Edits to a minibinder against a Streptomyces HEAT repeat protein

The target was a HEAT repeat protein from Streptomyces.

Target sequence: MAADPSPALGEALRHLARAVGRYEDDASYADGHDRWALYRAAMDTPAALPFLFDAVSLEPDGPLASGVVGDVLERVPGDERERWVGILPPAVRGFSARRARDLGVLESLEQGAVPAAAVDDLIDGWSDWLQGRAVGATADQDVLRVVSRKGRTKRIRQAAVDALRHR

Starting binder sequence: MLSKEEEKEMKEAVRDFLENYLDSEEQEKIFDFLYDDPKAEEGKKEAKFVFKLGYYKFYDPYKDKMGDLNKAREEVLGELKEEKKND

Computed backbone of the complex, before any changes:
């Protein structure tokens, strides 16, 4: 059922496993769940990120690669995100590219750089994920009031209401 | 055979993936995929890709219980569809 990794991927996985202290001589990593476990450990090991980058660039399972990249985007500086998205085949970049743009907006919200009037104008075009995460990112009560009115789902609107009550 | 706690945890993982990780666009692609909309033929490749995005991150603990996972996904999708009618 599962196919062995290519020789190039196998070598990259061995380097990655060493970088996270999980090297095993007999590990084949033919099972994507075994690779996922290794990739997940590497996401939280900054010194392993270059090795993770190399391995994921050779990953044949598109959804696995895209999921790893999506999680990595939250762990790297904004100026690294385009490079990480770029290792994915073009046909499967859409989700990760949107997530990278959304994280840039979240960082602007965290910095207080997006006035509530701008949020009011832009929020209908935001992804659901961005709208939800904005509630935790912003300290601006006027932004929270916009989300409480215009959030796309009941859950998003209620989260903003709850946040207003605790400020 | 799932315990009540295992069933609850599995449905929570599915709901977390569908509601908190994905956007409305991806949710609709998964809905079309599961209900086999003939007019969505061009989008089936995208729907399969989106469907698999949760496979490792959200469903890894349930990799040996895929029948139960598939049932939980159908149930949660039905629940979300009903909730959206009322939103």
């Amino acid at each position: 059922m599962a196919a062995d990794p290519s020789p190039a991927l196998g070598e990259a996985l061995r380097h990655l496993a060493r970088a996270v202290g999980r090297y095993e001589d007999d590990a084949s990593y033919a099972d994507g769940h075994d690779r996922w476990a290794l990739y997940r450990a590497a996401m939280d090991t900054p010194a392993a990120l270059p090795f993770l980058f190399d391995a994921v660039s050779l990953e044949p399972d598109g959804p696995l690669a895209s999921g790893v990249v999506g999680d990595v985007l939250e762990r790297v500086p904004g100026d690294e995100r385009e490079r990480w998205v770029g290792i994915l085949p073009p046909a499967v970049r859409g989700f990760s590219a949107r997530r990278a743009r959304d994280l840039g907006v979240l960082e602007s919200l965290e910095q207080g750089a997006v006035p509530a009037a701008a949020v009011d104008d832009l929020i209908d075009g935001w992804s659901d994920w961005l709208q939800g995460r904005a509630v935790g990112a912003t300290a601006d009560q006027d932004v929270l009031r916009v989300v409480s009115r215009k959030g796309r789902t009941k859950r998003i609107r209620q989260a903003a209401v709850d946040a207003l009550r605790h400020r | 055979m799932l315990s009540k706690e295992e069933e609850k945890e599995m449905k929570e993982a599915v709901r977390d993936f569908l509601e908190n990780y994905l956007d409305s666009e991806e949710q609709e692609k998964i809905f079309d995929f599961l209900y086999d909309d003939p007019k969505a033929e061009e989008g089936k490749k995208e729907a399969k890709f989106v469907f698999k995005l949760g496979y490792y991150k959200f469903y890894d603990p349930y990799k040996d219980k895929m029948g139960d996972l598939n049932k939980a996904r159908e149930e949660v999708l039905g629940e979300l569809k009903e909730e959206k009618k009322n939103d």

All structures and binding effects described here were computed by a model and should not be taken as measurements.

Variant 1. V50->I and L53->M were made in binder helix 3, where V50 had no lasting target contact and L53 lay against target F95. The pair was predicted to enhance affinity and was carried forward. I50 stayed out of contact, while M53 touched both F95 and target P63. The longer, flexible methionine may have fitted this nonpolar patch better, although neither edit was tested alone.

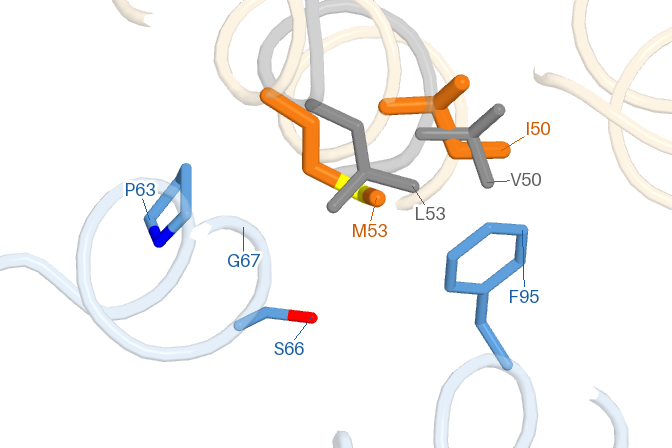
L53->M and V50->I near target P63, S66, G67 and F95, with old side chains gray, new ones orange and target residues blue. The close-ups each come from a single predicted structure, whose polar contacts are dashed; the text counts only contacts that most of the models share.

Variant 2. Y55->I replaced a helix 3 tyrosine that only grazed target H33. The prediction was reduced binding, and the edit was dropped. I55 grazed H33 just as lightly. Elsewhere, binder D23 lost its salt bridge to target R99 and binder M53 left P63, but nothing at position 55 itself explained the result.

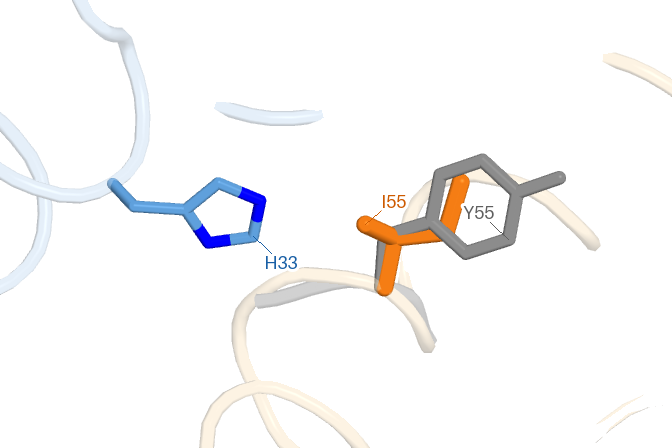
Y55->I beside target H33.

Variant 3. V14->A, N20->E and Y21->N changed binder helix 1. V14 had no regular target contact, N20 hydrogen-bonded to target R155, and Y21 rested on target F95 with a backbone hydrogen bond to R99. The edits were expected to weaken the complex greatly and were discarded. No reliable bound structure emerged, so the loss could not be traced to a particular contact or edit.

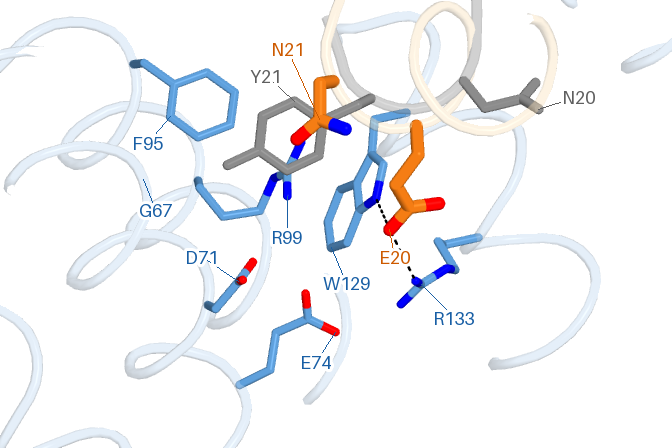
Y21->N and N20->E near target D71, F95, R99 and W129.

Variant 4. Y21->I and Y55->F replaced the binder tyrosines next to target F95 and H33, respectively. The pair was classed as strongly affinity-reducing in the model and was not kept. F55 packed against H33, and I21 still touched F95 but lacked the backbone hydrogen bond to R99. Binder N20 and D23 also lost their bonds to target R155 and R99. A short, branched residue at 21 may have unsettled this polar network, though its effect was not isolated.

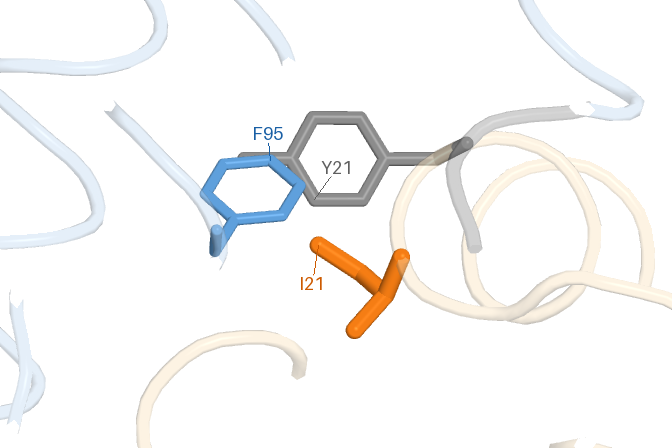
Y21->I beside target F95, with the old binder laid onto the new pose.

Variant 5. K57->M replaced a helix 3 lysine that lay against target W36 and D71 and formed a salt bridge with the latter. Predicted binding was about the same, and the best design so far stood. M57 gave up the salt bridge and packed against W36 and target G67. Either the charge pair contributed little or the new packing made up for it.

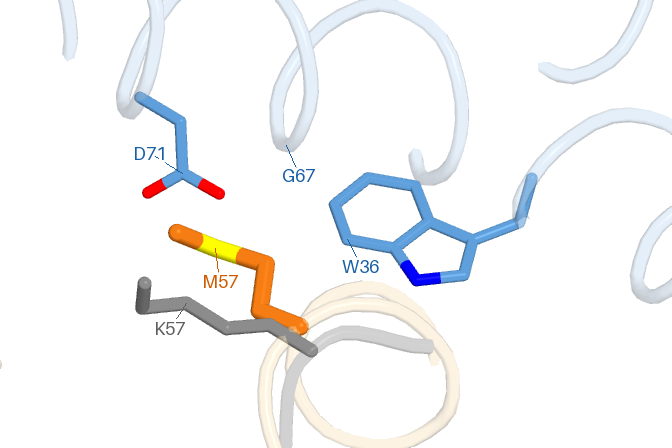
K57->M near target W36, G67 and D71.

Variant 6. Y21->N was tested alone, at the binder position touching target F95 and R99. It was expected to weaken the complex and was dropped. N21 still met F95 and hydrogen-bonded to R99, but binder D23 lost its salt bridge to R99 and sat close to the like-charged target D128. A small amide probably could not replace the broad tyrosine ring against F95.

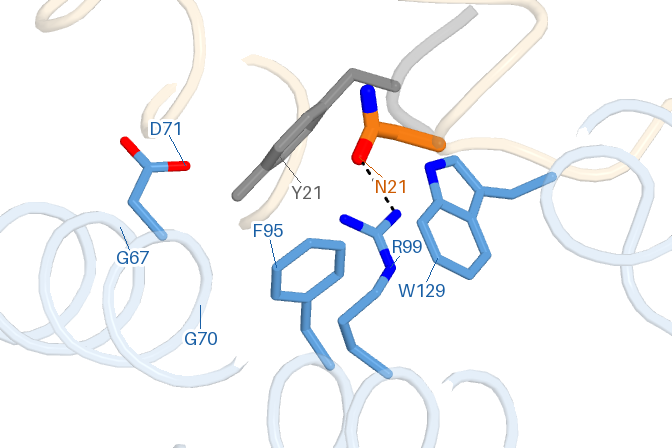
Y21->N near target D71, F95, R99 and W129.

Variant 7. M53->R and K63->Y changed the helix 3 residue on target P63 and F95 and a binder loop residue on target H33. The pair was predicted to be roughly affinity-neutral and was not adopted. R53 kept the methionine's contacts and also reached target S66, while Y63 stayed on H33. Arginine's long hydrocarbon stem may have stood in for methionine.

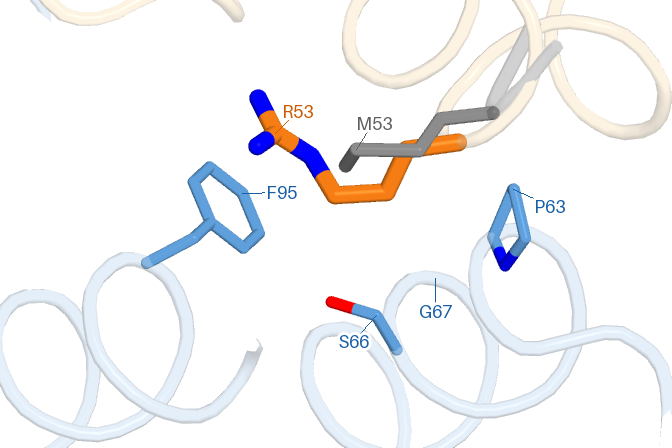
M53->R near target P63, S66, G67 and F95.

Variant 8. N20->E and K57->I replaced the binder's hydrogen-bonding partner for target R155 and its lysine at target W36 and D71. The model pointed to reduced binding, and both edits were dropped. E20 made a backbone hydrogen bond to target W129 but did not pair with R155. I57 packed against W36 and G67 without a salt bridge. Since methionine had done the same at no evident cost, the glutamate or isoleucine's branched shape was a likelier cause than the lost charge.

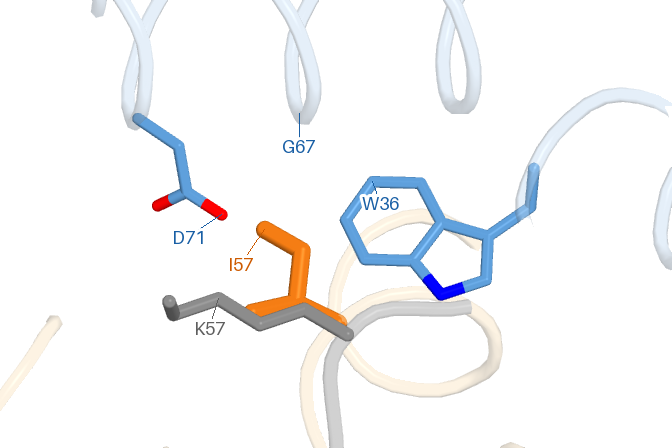
K57->I near target W36, G67 and D71.

Variant 9. Q27->L in helix 2, Y55->I in helix 3 and G78->A in helix 4 were combined. Of the old residues, only Y55 had any persistent target contact, a light one with H33. The set was expected to strengthen the complex and became the best design so far. The edited positions gained no contacts, but binder D23 hydrogen-bonded to target S127, S24 packed against target D128, and M53 reached target S66. Because Y55->I alone had fared worse, the gain presumably depended on one or both of the other edits. Leucine and alanine both favor helices and may have steadied the binder's fold.

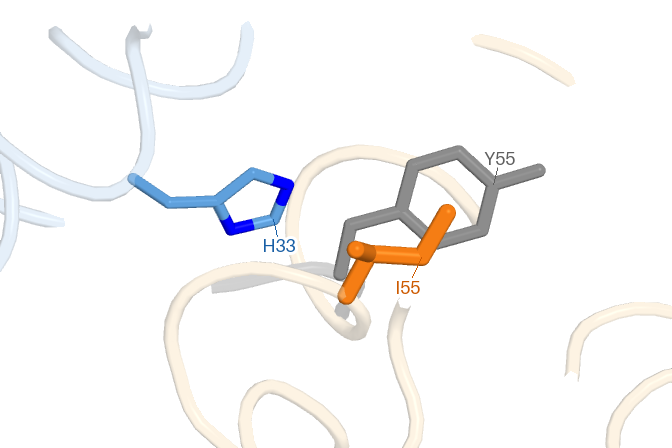
Y55->I beside target H33.

Variant 10. Y56->F changed a helix 3 tyrosine nestled among target G32, H33, W36, D61 and L64, with its side chain hydrogen-bonded to D61 and its backbone to W36. The edit was predicted to be affinity-reducing and was not kept. F56 preserved the packing and the backbone bond but lost the bond to D61. This suggested that the hydroxyl mattered in its own right.

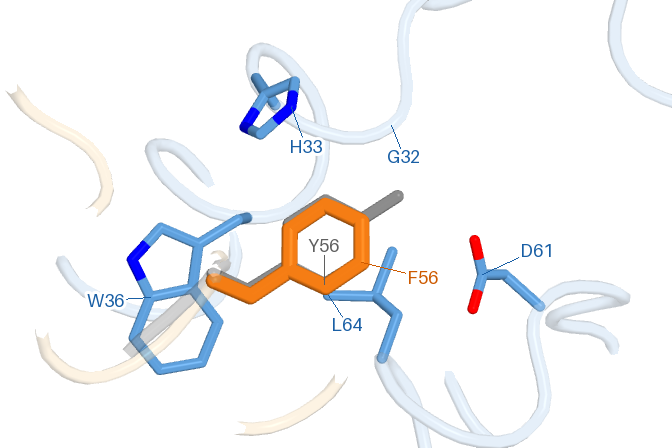
Y56->F among target G32, H33, W36, D61 and L64.

Variant 11. Y56->R replaced the same tyrosine in the pocket around target W36 and D61. The prediction was a large drop in binding, and the edit was discarded. The model could not place the binder with confidence. Arginine could in principle pair with D61, but a flexible, charged chain was probably a poor substitute for a ring between H33, W36 and L64.

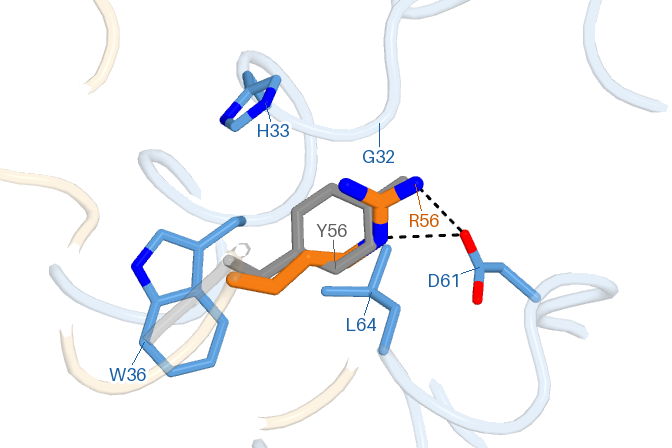
Y56->R with target G32, H33, W36, D61 and L64.

Variant 12. Y21->L and D23->L replaced the binder tyrosine on target F95 and a nearby loop aspartate. D23 formed salt bridges with target R98 and R99 and hydrogen bonds with S127 and the W129 backbone, though it lay near the like-charged D102. The pair was expected to weaken the complex severely and was dropped. No dependable binding arrangement was found. Leucine could make none of the aspartate's side-chain bonds, but loss of the tyrosine may also have contributed.

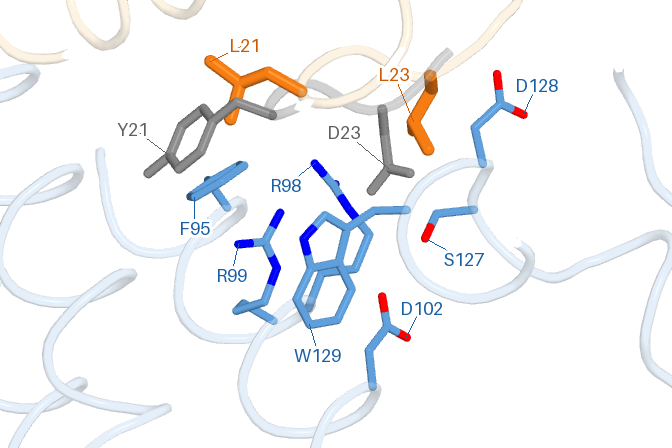
D23->L and Y21->L near target F95, R98, R99, S127 and W129.

Variant 13. P61->R replaced a proline in binder helix 3 that had no sustained target contact. The edit was predicted to enhance affinity and was carried forward. R61 did not engage the target either. Farther away, binder N20 exchanged its hydrogen bond to target R155 for bonds to R99, while Y21 lost its backbone bond to R99. Proline disrupts helical hydrogen bonding, so its removal may have helped helix 3 present its binding face, but the contacts gave no direct explanation.

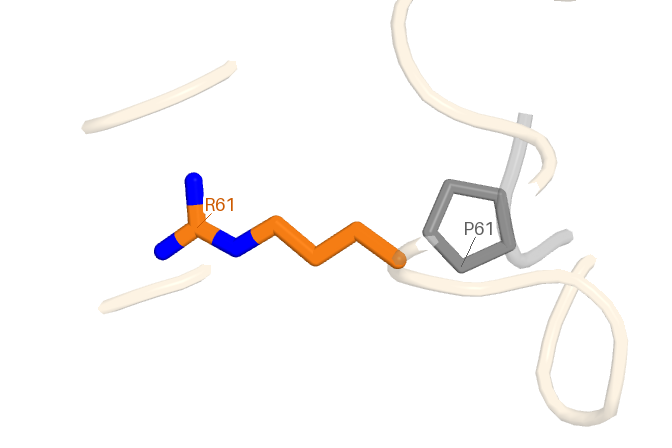
P61->R, with no target residue close enough to be drawn.

Variant 14. Y21->W, Y56->I and Y59->V replaced three binder tyrosines. Y21 by then hydrogen-bonded to target D71 as well as touching F95, Y56 filled the pocket at target W36 and D61, and Y59 lay against target H33. Predicted binding fell sharply, and the set was discarded. The binder had no trustworthy placement. Losing both ring and hydroxyl at 56 was a plausible cause, though the edits could not be separated.

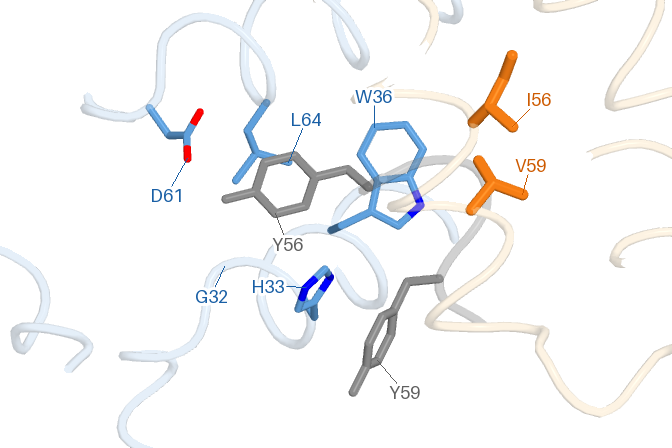
Y56->I and Y59->V near target H33, W36, D61 and L64, with the variant laid onto the earlier design's pose.

Variant 15. N20->H, S24->E and M53->E were combined. Binder N20 hydrogen-bonded to target R99 and W129, S24 at the start of helix 2 hydrogen-bonded to target D128, and M53 lay over target S66 and G67. The edits were expected to leave the complex much weaker and were not kept. The bound structure was too uncertain to read. E24 might have been repelled by D128, and E53 would have put an acid on an uncharged patch, but neither effect was isolated.

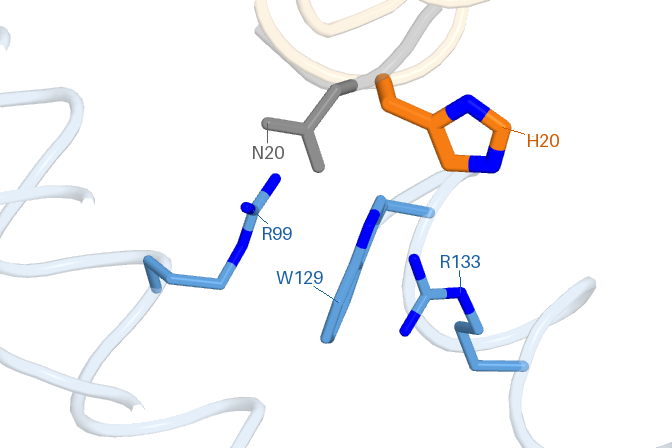
N20->H near target R99, W129 and R133, with the variant laid onto the earlier design's pose.

Variant 16. N20->Q, D23->V and Y59->H changed the binder asparagine bonded to target R99 and W129, the aspartate bonded to R98 and the D128 backbone, and the tyrosine on H33. The set was classed as strongly affinity-reducing in the model and was dropped. Q20 merely packed against W129, V23 against target S127, and H59 against H33. Binder S24 and D87 also lost backbone hydrogen bonds with target D128 and K154. Packing apparently could not replace the polar bonds, although no single edit could be blamed.

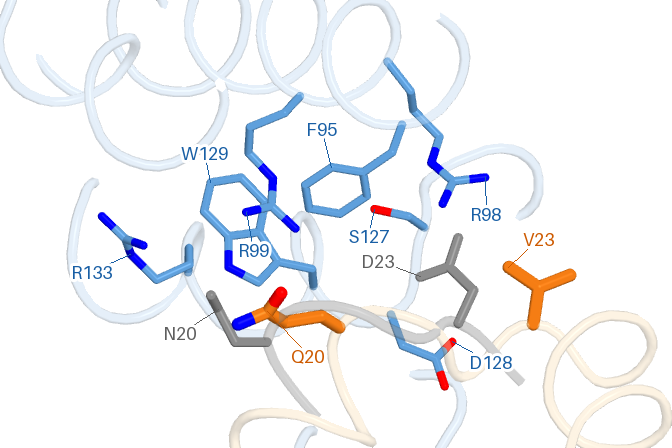
N20->Q and D23->V near target R98, R99, S127, D128 and W129.

Variant 17. K52->Y replaced a helix 3 lysine that formed a salt bridge with target D61 and rested on P63. The prediction was greatly reduced binding, and the edit was discarded. Y52 kept the P63 contact but not the salt bridge. The positive charge therefore seemed important here, though the ring's bulk may also have been unfavorable.

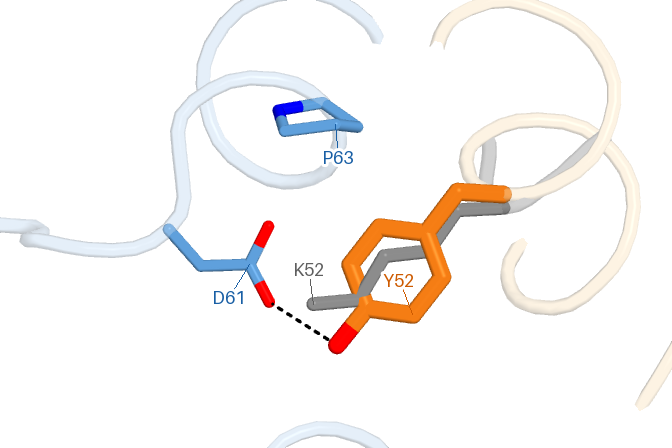
K52->Y beside target D61 and P63.

Variant 18. F49->K replaced a helix 3 phenylalanine spread across target G62, P63, S66 and V92. The edit was expected to weaken the complex and was not kept. K49 touched only P63. A slender, charged side chain probably could not cover this largely nonpolar surface as the ring had.

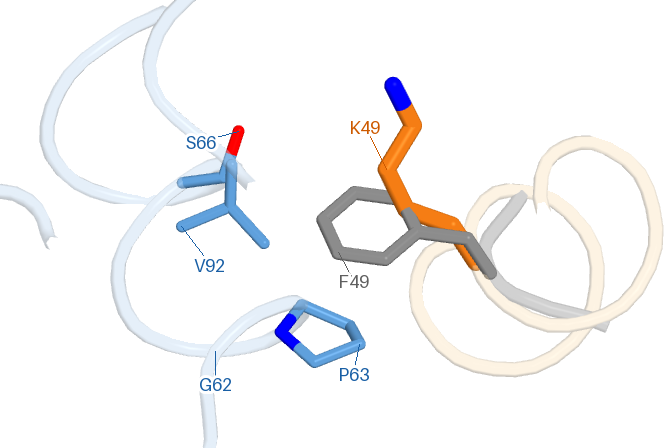
F49->K near target G62, P63, S66 and V92.

The best design overall was variant 13, which carried Q27->L, V50->I, L53->M, Y55->I, P61->R and G78->A. It was predicted to bind far better than the starting design, with a confidently modelled interface.

Final binder sequence: MLSKEEEKEMKEAVRDFLENYLDSEELEKIFDFLYDDPKAEEGKKEAKFIFKMGIYKFYDRYKDKMGDLNKAREEVLAELKEEKKND

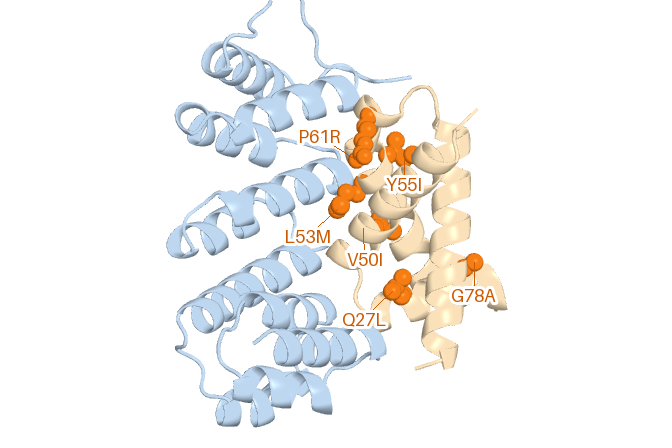
The whole final complex, with the target pale blue, the binder pale orange and side chains that differ from the start shown as orange spheres.

On binder helix 3, the predictions favored an aromatic ring at 49 over target P63 and V92, a lysine at 52 paired with target D61, and a tyrosine at 56 filling the H33, W36 and L64 pocket while hydrogen-bonding to D61. Positions 53 and 57 appeared more tolerant and accepted long side chains such as methionine.

At the other main patch, the predictions favored tyrosine at binder position 21 against target F95, with short polar residues around it: N20 for target R99 and W129, D23 for R98, and S24 for D128. Binder E19 and E26 supplied further salt bridges to target R155 and R98, although they were never varied.

The changes to avoid, by these predictions, were removing the ring at 21, 49 or 56, the hydroxyl at 56 or the charge at 52. Nonpolar residues at 23 and replacements at 20 were also disfavored, but were seen only alongside other edits. The predicted gains came with these anchors intact and mostly involved helix-compatible residues at positions with little or no target contact.